# Shaping an antibody against a Bacillota signal transducing protein

A lysine on a helix stands out at this binding site, since both chains of the antibody reach it. It belongs to the target, a signal transducing protein from Bacillota, whose sequence here may cover only one domain. The binder is an antibody Fv with a heavy chain (HC) and a light chain (LC). All structures and outcomes below are computed, not measured.

Target sequence: MLKNLIKNLLQAKWEIVFSTQNIEKYAKVKGKLLNNKIKIKTEMCSSGGGQGGGYGFATTYHILVRSEDIHKANEAIHSIC

Starting antibody: VH: QVQLQESGPGLVKPSETLSLTCTVSGFSVDGNPWHWVRQAPGKGLEWLGVIEKPDDTMYNTPFTSRLTISVDTSKNQFSLKLSSVTAADTAVYYCARSDDYSLDHWGQGTLVTVSS VL: EIVLTQSPDFQSVTPKEKVTITCRASQSLSKYLHWYQQKPDQSPKLLIKHATTLESGIPSRFSGSGSGTDFTLTINSLEAEDAATYYCQQGVFEPSTFGQGTKLEIK

This is the structural model for those sequences.
Amino acid sequence: MLKNLIKNLLQAKWEIVFSTQNIEKYAKVKGKLLNNKIKIKTEMCSSGGGQGGGYGFATTYHILVRSEDIHKANEAIHSIC
Amino acid sequence: QVQLQESGPGLVKPSETLSLTCTVSGFSVDGNPWHWVRQAPGKGLEWLGVIEKPDDTMYNTPFTSRLTISVDTSKNQFSLKLSSVTAADTAVYYCARSDDYSLDHWGQGTLVTVSS
Amino acid sequence: EIVLTQSPDFQSVTPKEKVTITCRASQSLSKYLHWYQQKPDQSPKLLIKHATTLESGIPSRFSGSGSGTDFTLTINSLEAEDAATYYCQQGVFEPSTFGQGTKLEIK
């Protein structure tokens, strides 16, 4: 019980800050966040199965940040650089 | 010019901890992601993990319970510790820098043998 | 995890011939596939980044092509010094992965 409570308190809330189906936008935004020293998590969500499926299936790439970093992350993503 | 050099013991006993250091020169260890990659004799390359800053690491799945990567900015170094080693951990260990997802600079590699 | 499958595993080639090595990814990488050369007893060296961009100092006989899941490394006129093992790699998705390697020998 106590170990689980401590674990939950130590786990940051992670929120999606960017989602795209475009790998190049994903890589660029991920790079901007990392260059601004923002810790990230990444998730992939695929509709319609794996590589053996078809060409019409789409993968959505999510980039998540800690809740405390949302404002800084949005500034980095929307920077001209 | 960026240079990387691995250092550490070449022989480690089974069940002990393998510990290596990569010394970076010509570039700040703060500037880019830093990786460890290994290659068992006669085998292919195996990615171990990456560190971006002291509390921001990612490890390859088989190593999540045994691997620690750390950075020492005052010495411009990053390090690898691999606990509970077996003969299967015998390999040449490389440190590397990434830039825009490619590994553009590599150390010379250091052979670590796990043997009694 | 993204699997990179190279073909062939091994090739013995006459100097001055054209060599083609392929890498197939288990999911799309767009341009984020990289090629490395490793000579015996040496560390890997980056040859081509982002599928097609030749790294500075690499001879122009090396070229890369492809996007998505199918990528090709071409050595247009093989030289004796090109005998090595070649690896493809992706780092855009975690964990980073390598192909199994293609060993080139000179006949």

Numbering runs sequentially along each chain, which makes that lysine target Lys30. Its helix also presents Ile23, Glu24, Tyr26, Ala27 and Leu34, and is followed by a loop containing Lys37 to Ile40. The LC covers the early part of the helix and the target's strand residues Met44 and Tyr61, while the HC faces the later part and the loop.

Each mutant is made from the best design so far, called the template, and ranked against it.

## 1. HC D30I

Replacing HC Asp30 with isoleucine gives a mutant that ranks far lower than the template. The aspartate, in CDR-H1, only grazes target Lys37, and the mutant cannot be placed reliably on the target. A negative charge near that lysine may matter more than so light a contact suggests, or the aspartate may support its own loop. Asp30 stays.

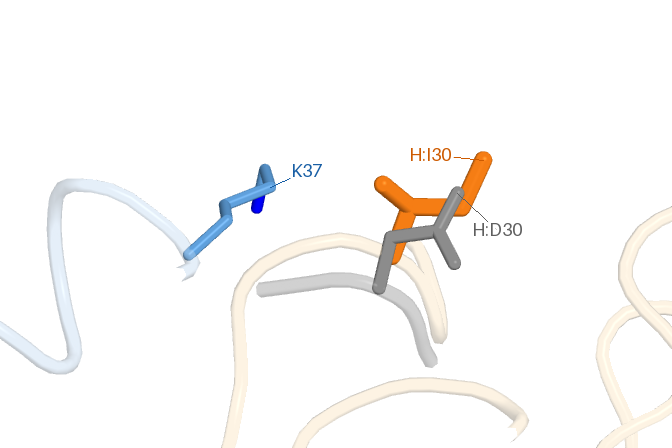
HC D30I beside target Lys37, with the old side chain in gray, the new one in orange and target residues in blue. These views use one predicted model apiece and draw its polar contacts as dashes; the text goes by what most predictions agree on, which may be fewer bonds.

## 2. LC V92I

With isoleucine in place of LC Val92, the ranking is about the same. This CDR-L3 position makes a backbone hydrogen bond to target Lys30. Isoleucine keeps it and adds packing against target Tyr26 and Ala27, while LC Tyr32 gains a hydrogen bond to target Glu24. There seems to be room for one more carbon, but the added contacts bring no clear benefit, so the template keeps valine.

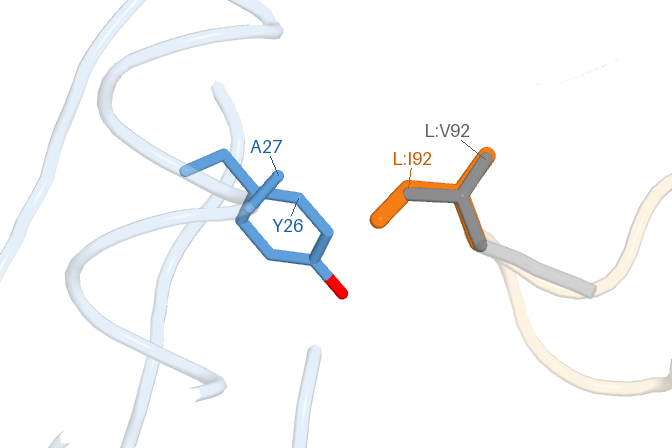
LC V92I next to target Tyr26 and Ala27.

## 3. LC F93E

The LC F93E mutant ranks lower. In the template, Phe93 of CDR-L3 nestles against target Ile23, Tyr26, Met44 and Tyr61, a largely nonpolar patch where helix meets strand. With glutamate, the binding arrangement becomes uncertain. A carboxylate probably suits this patch poorly because it must shed water without finding an opposite charge. The edit is dropped.

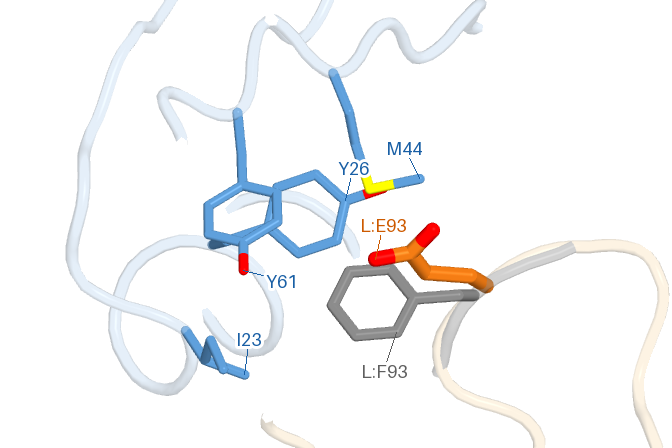
LC F93E laid onto the earlier design's pose, among target Ile23, Tyr26, Met44 and Tyr61.

## 4. LC Q27Y

Changing LC Gln27 to tyrosine lowers the rank. The glutamine lies in CDR-L1, just within reach of target Met44, and the mutant yields no dependable model of the complex. A large ring may be awkward at this edge of the site, although the contacts do not establish the cause. Glutamine is retained.

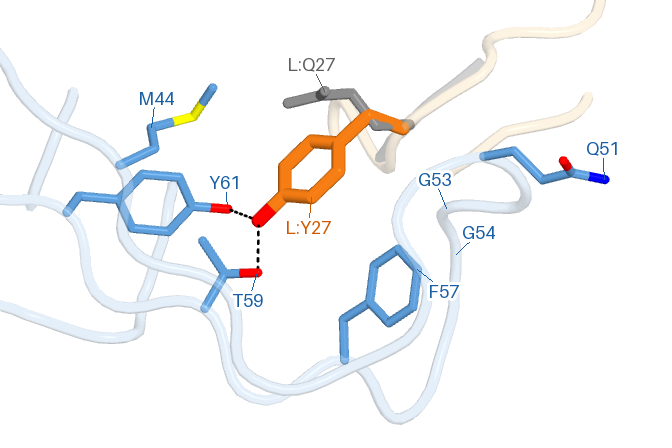
LC Q27Y with nearby target residues, including Met44, Phe57 and Tyr61.

## 5. LC S28Q

The LC S28Q mutant ranks roughly level with the template. Serine at this CDR-L1 position brushes target Ile23, whereas the longer glutamine rests against it. Laying a flexible, polar side chain on a nonpolar one may cost about as much as it returns. The template is unchanged.

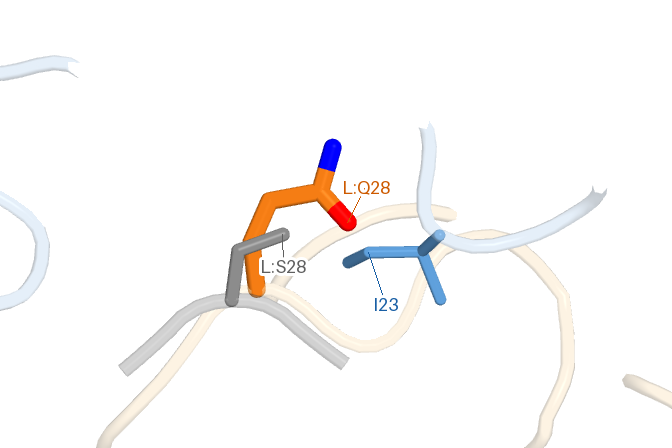
LC S28Q beside target Ile23.

## 6. HC D56M

Methionine in place of HC Asp56 ranks higher. The aspartate, in CDR-H2, lies against target Lys39 without forming a salt bridge to it. Methionine preserves that contact and also reaches target Leu34.

A nearby lysine does not always call for an acid, because its charge sits at the end of a hydrocarbon stem that can take part in nonpolar packing. A flexible, hydrophobic side chain plausibly suits both that stem and the leucine. This mutant becomes the template.

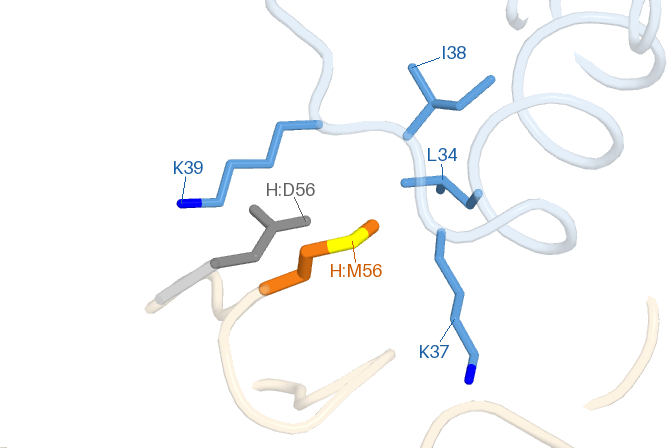
HC D56M with target Leu34, Lys37, Ile38 and Lys39.

## 7. LC Y32F

Swapping LC Tyr32 for phenylalanine leaves the rank essentially unchanged. Either ring at this CDR-L1 position lies across target Ile23, Glu24 and Ala27. Since the two residues differ only by a hydroxyl, the comparison suggests that the ring does most of the work. Tyrosine remains in the template.

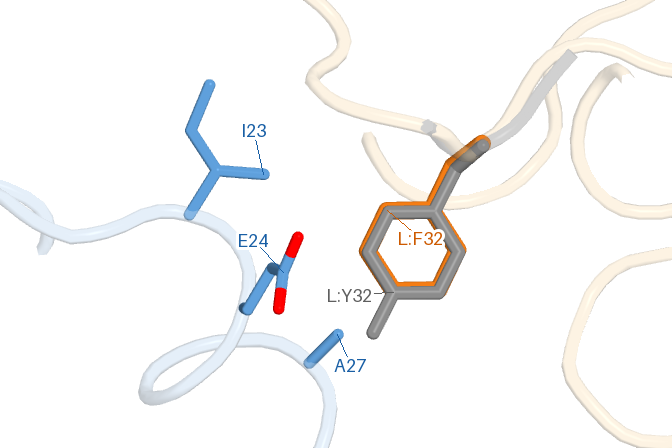
LC Y32F against target Ile23, Glu24 and Ala27.

## 8. LC E94S

The edit LC E94S produces a mutant that ranks lower. Glu94, in CDR-L3, forms a salt bridge with target Lys30, while serine makes no lasting contact with the target. Serine lacks both the charge and the reach of glutamate, so the lost ion pair is the likely explanation. Glu94 is kept.

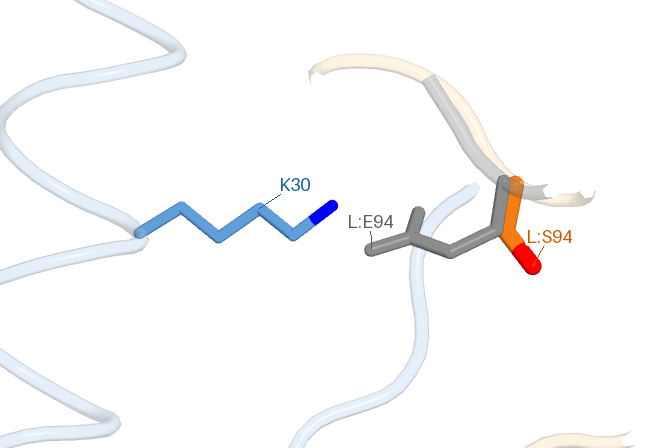
LC E94S facing target Lys30.

## 9. LC V92E

With glutamate replacing LC Val92, the design ranks far lower. Valine sits close enough to the helix for its backbone hydrogen bond to target Lys30, but the mutant has no well-defined placement. Given that isoleucine is tolerated, the trouble may lie in pushing a longer, charged group toward nonpolar target Ile23 and Ala27. The edit is not carried forward.

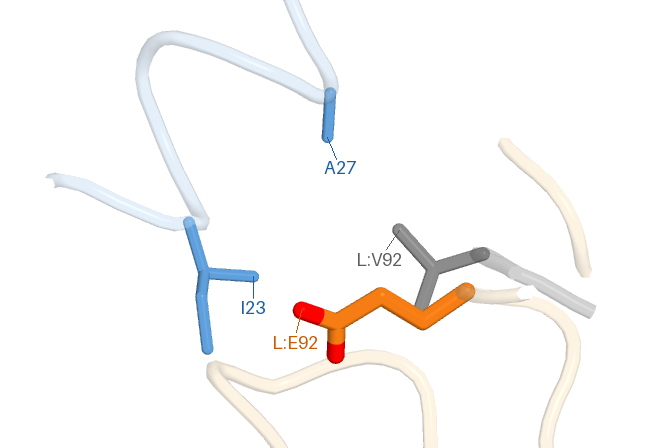
LC V92E laid onto the earlier design's pose, near target Ile23 and Ala27.

## 10. LC L29Y

Tyrosine at LC position 29 ranks lower than the template's leucine. The leucine, in CDR-L1, makes only glancing contact with target Ile23, and tyrosine presses more fully against it. Elsewhere, LC Lys31 gains contact with target Glu24 and LC Val92 with target Tyr26, but LC Ser30 loses its hydrogen bond to target Glu24.

The larger residue may shift the loop, trading a useful polar interaction for less valuable packing. Leu29 stays.

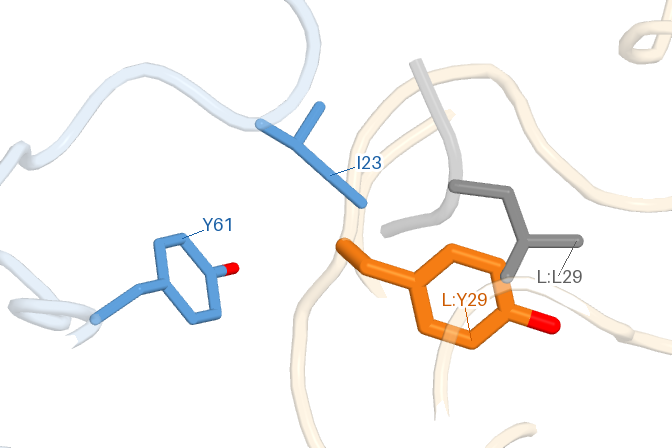
LC L29Y with target Ile23 and Tyr61.

## 11. LC V92T

The LC V92T mutant ranks lower. Threonine retains the backbone hydrogen bond to target Lys30 and adds contact with target Tyr26. Across the interface, HC Tyr101 gains a hydrogen bond to the backbone of target Gly31, while HC Met56 loses touch with target Leu34.

Threonine has nearly the shape of valine, with a hydroxyl replacing a methyl. The result therefore hints at a preference for nonpolar character, although the changes on the HC side could also contribute. The template keeps valine.

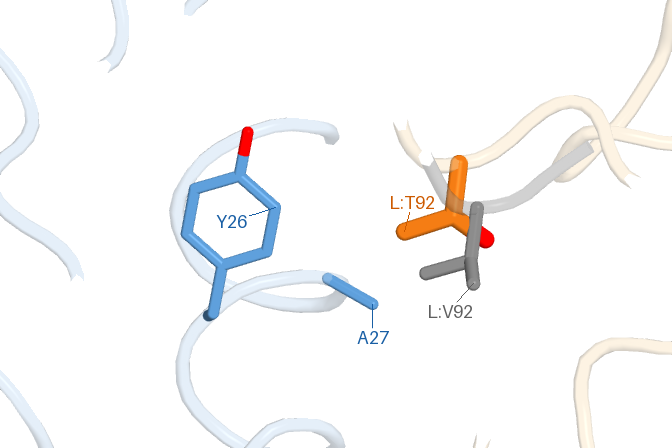
LC V92T beside target Tyr26 and Ala27.

## 12. LC Y32W

Putting tryptophan in place of LC Tyr32 sends the rank far lower. Tyrosine covers target Ile23, Glu24 and Ala27, whereas no trustworthy arrangement emerges for the mutant. As phenylalanine is tolerated here, the space probably fits a single ring and cannot easily take tryptophan's wider, fused pair. Tyr32 is retained.

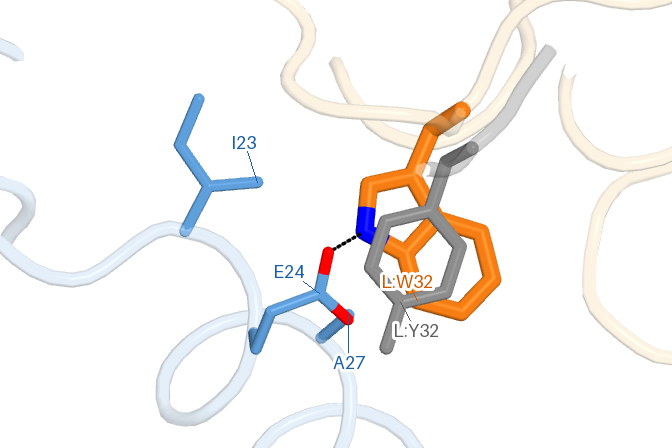
LC Y32W with target Ile23, Glu24 and Ala27.

## 13. HC K53Y

When HC Lys53 becomes tyrosine, the mutant ranks higher. In the template, this CDR-H2 lysine lies against target Lys37, which the tyrosine only skims, so added contact does not explain the gain. One possibility is that the edit relieves repulsion by removing a positive charge beside a target loop bearing Lys37 and Lys39. HC Tyr53 joins HC Met56 in the template.

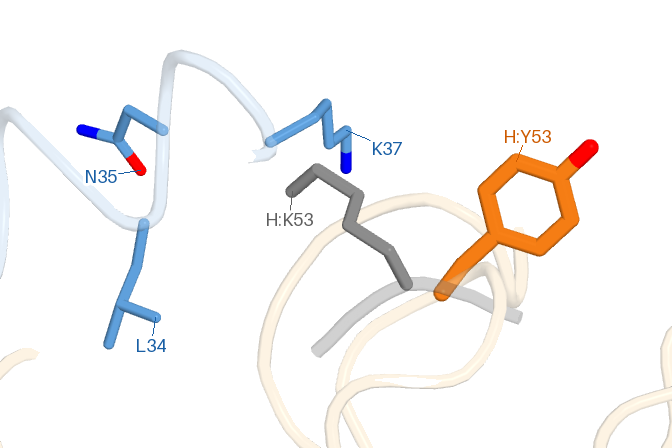
HC K53Y near target Leu34, Asn35 and Lys37.

## 14. LC V92Y

Exchanging LC Val92 for tyrosine yields a mutant that ranks far lower. The template's backbone hydrogen bond to target Lys30 holds this position near the helix, and with tyrosine the complex can no longer be modelled with confidence. The ring is probably too bulky for a space that accepts valine or isoleucine. The edit is set aside.

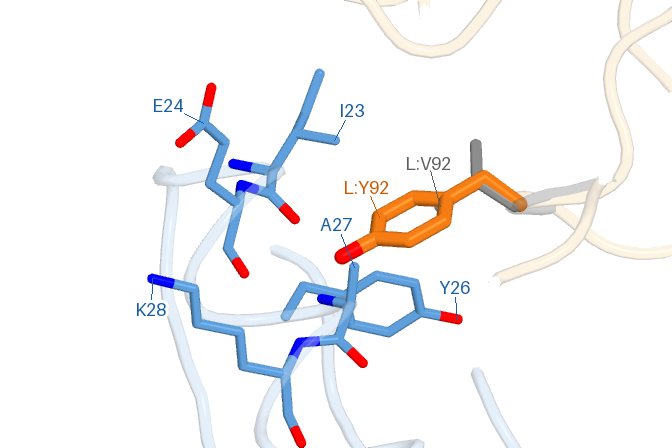
LC V92Y laid onto the earlier design's pose, with target Ile23, Glu24, Tyr26, Ala27 and Lys28.

## 15. LC F93M

Methionine in place of LC Phe93 ranks far lower. It meets the same target residues as phenylalanine: Ile23, Tyr26, Met44 and Tyr61. HC Met56 also reaches target Ile40, LC Gln27 gains a hydrogen bond to target Tyr61, and LC Val92 meets target Ile23. However, LC Ser30 and LC Tyr32 both lose their packing against that isoleucine.

These exchanges do not readily account for so large a drop. A rigid, flat ring may fit the patch and organize its neighbours in a way that a flexible chain cannot. Phe93 stays.

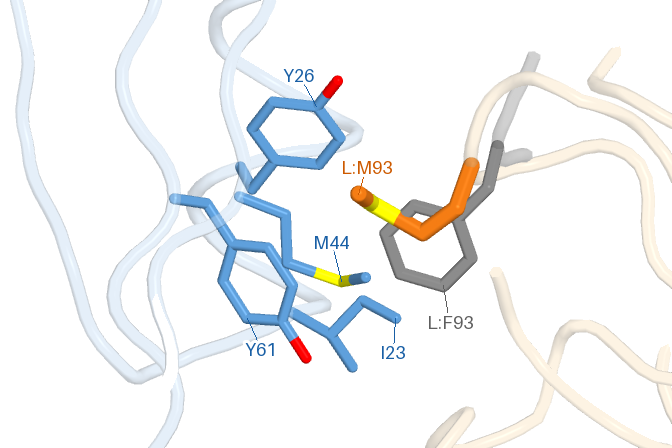
LC F93M among target Ile23, Tyr26, Met44 and Tyr61.

## 16. HC Y101D

The HC Y101D mutant ranks far lower than the template. Tyr101, in CDR-H3, rests on target Ala27 and Lys30 and forms a hydrogen bond to the backbone of that alanine. With aspartate, the antibody's position on the target is unresolved. Although an acid might seem a natural partner for the lysine, aspartate is probably too short to replace either the ring's packing or its hydrogen bond. Tyrosine is kept.

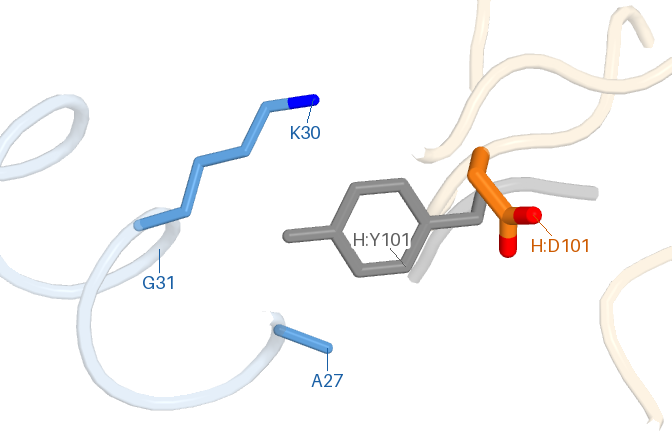
HC Y101D beside target Ala27, Lys30 and Gly31.

## 17. HC Y53F

Phenylalanine at HC position 53 ranks higher than the template's tyrosine. Where tyrosine hardly reaches target Lys37, phenylalanine settles against target Leu34, Lys37 and Ile38. HC Met56 also gains contact with target Ile40, although HC Asp55 loses a salt bridge to target Lys39.

Without the hydroxyl, the ring can presumably enter the nonpolar junction of helix and loop with no polar group to bury, and it still avoids the original lysine's charge. HC Phe53 is carried into the template.

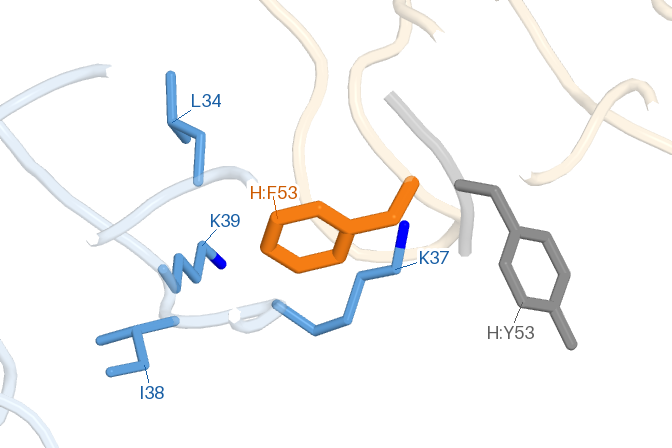
HC Y53F with target Leu34, Lys37, Ile38 and Lys39.

## 18. LC F93H

Substituting histidine for LC Phe93 makes the design rank lower. Histidine maintains contact with target Ile23, Met44 and Tyr61 but loses target Tyr26. As in the methionine mutant, LC Val92 picks up target Ile23 while LC Ser30 and LC Tyr32 let go of it. Histidine is flat and aromatic, but seems too small and polar to fill this patch as phenylalanine does. The template is unchanged.

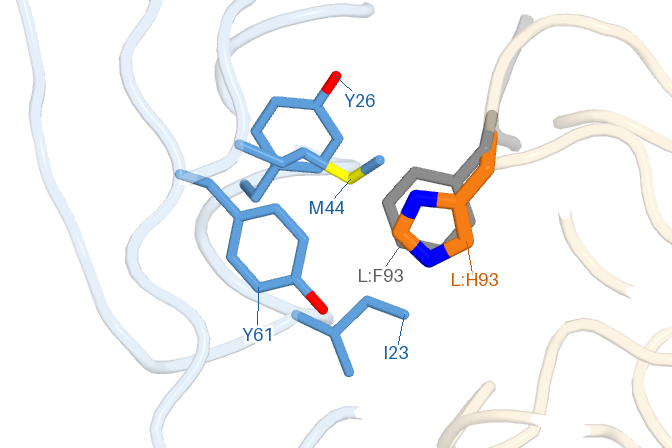
LC F93H among target Ile23, Tyr26, Met44 and Tyr61.

## What this target wants from a binder

The best design overall is mutant 17, which differs from the start by HC K53F and HC D56M. It ranks far higher than the starting antibody, and its interface is predicted with confidence.

Final antibody: VH: QVQLQESGPGLVKPSETLSLTCTVSGFSVDGNPWHWVRQAPGKGLEWLGVIEFPDMTMYNTPFTSRLTISVDTSKNQFSLKLSSVTAADTAVYYCARSDDYSLDHWGQGTLVTVSS VL: EIVLTQSPDFQSVTPKEKVTITCRASQSLSKYLHWYQQKPDQSPKLLIKHATTLESGIPSRFSGSGSGTDFTLTINSLEAEDAATYYCQQGVFEPSTFGQGTKLEIK

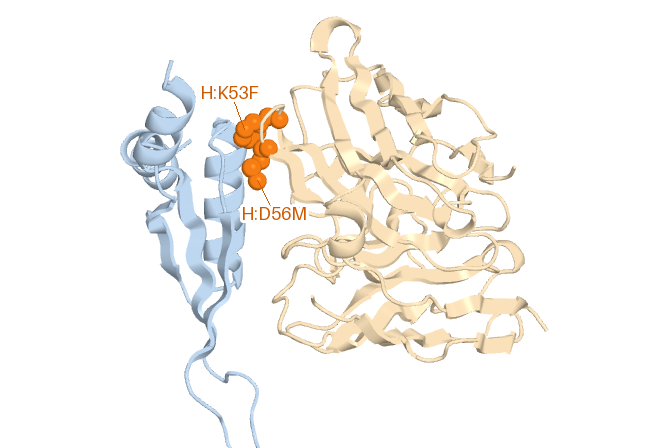
The whole final complex, with the target in pale blue, the binder in pale orange and the side chains that differ from the start as orange spheres.

Along the target helix, the predictions favor aromatic rings of a particular size. LC Phe93 fills the patch formed by target Ile23, Tyr26, Met44 and Tyr61, where glutamate, methionine and histidine all rank lower. LC position 32 accepts tyrosine or phenylalanine over target Ile23, Glu24 and Ala27, but tryptophan is strongly disfavored. HC Tyr101 combines packing with a hydrogen bond to the target backbone.

Around target Lys30, they favor a salt bridge from LC Glu94 and a compact, nonpolar valine or isoleucine at LC position 92. Polar, charged or bulky replacements for that valine are best avoided, as is tyrosine at LC positions 27 and 29.

Where the helix runs into the loop, from target Leu34 to Ile40, the predictions favor uncharged, hydrophobic side chains in CDR-H2: phenylalanine at HC position 53 and methionine at HC position 56. That preference is local, since HC Asp30, which makes a backbone hydrogen bond to target Lys37 in the final model, ranks far above isoleucine. Across this site, predicted binding appears to depend more on matching each side chain's shape and polarity to its surroundings than on adding contacts.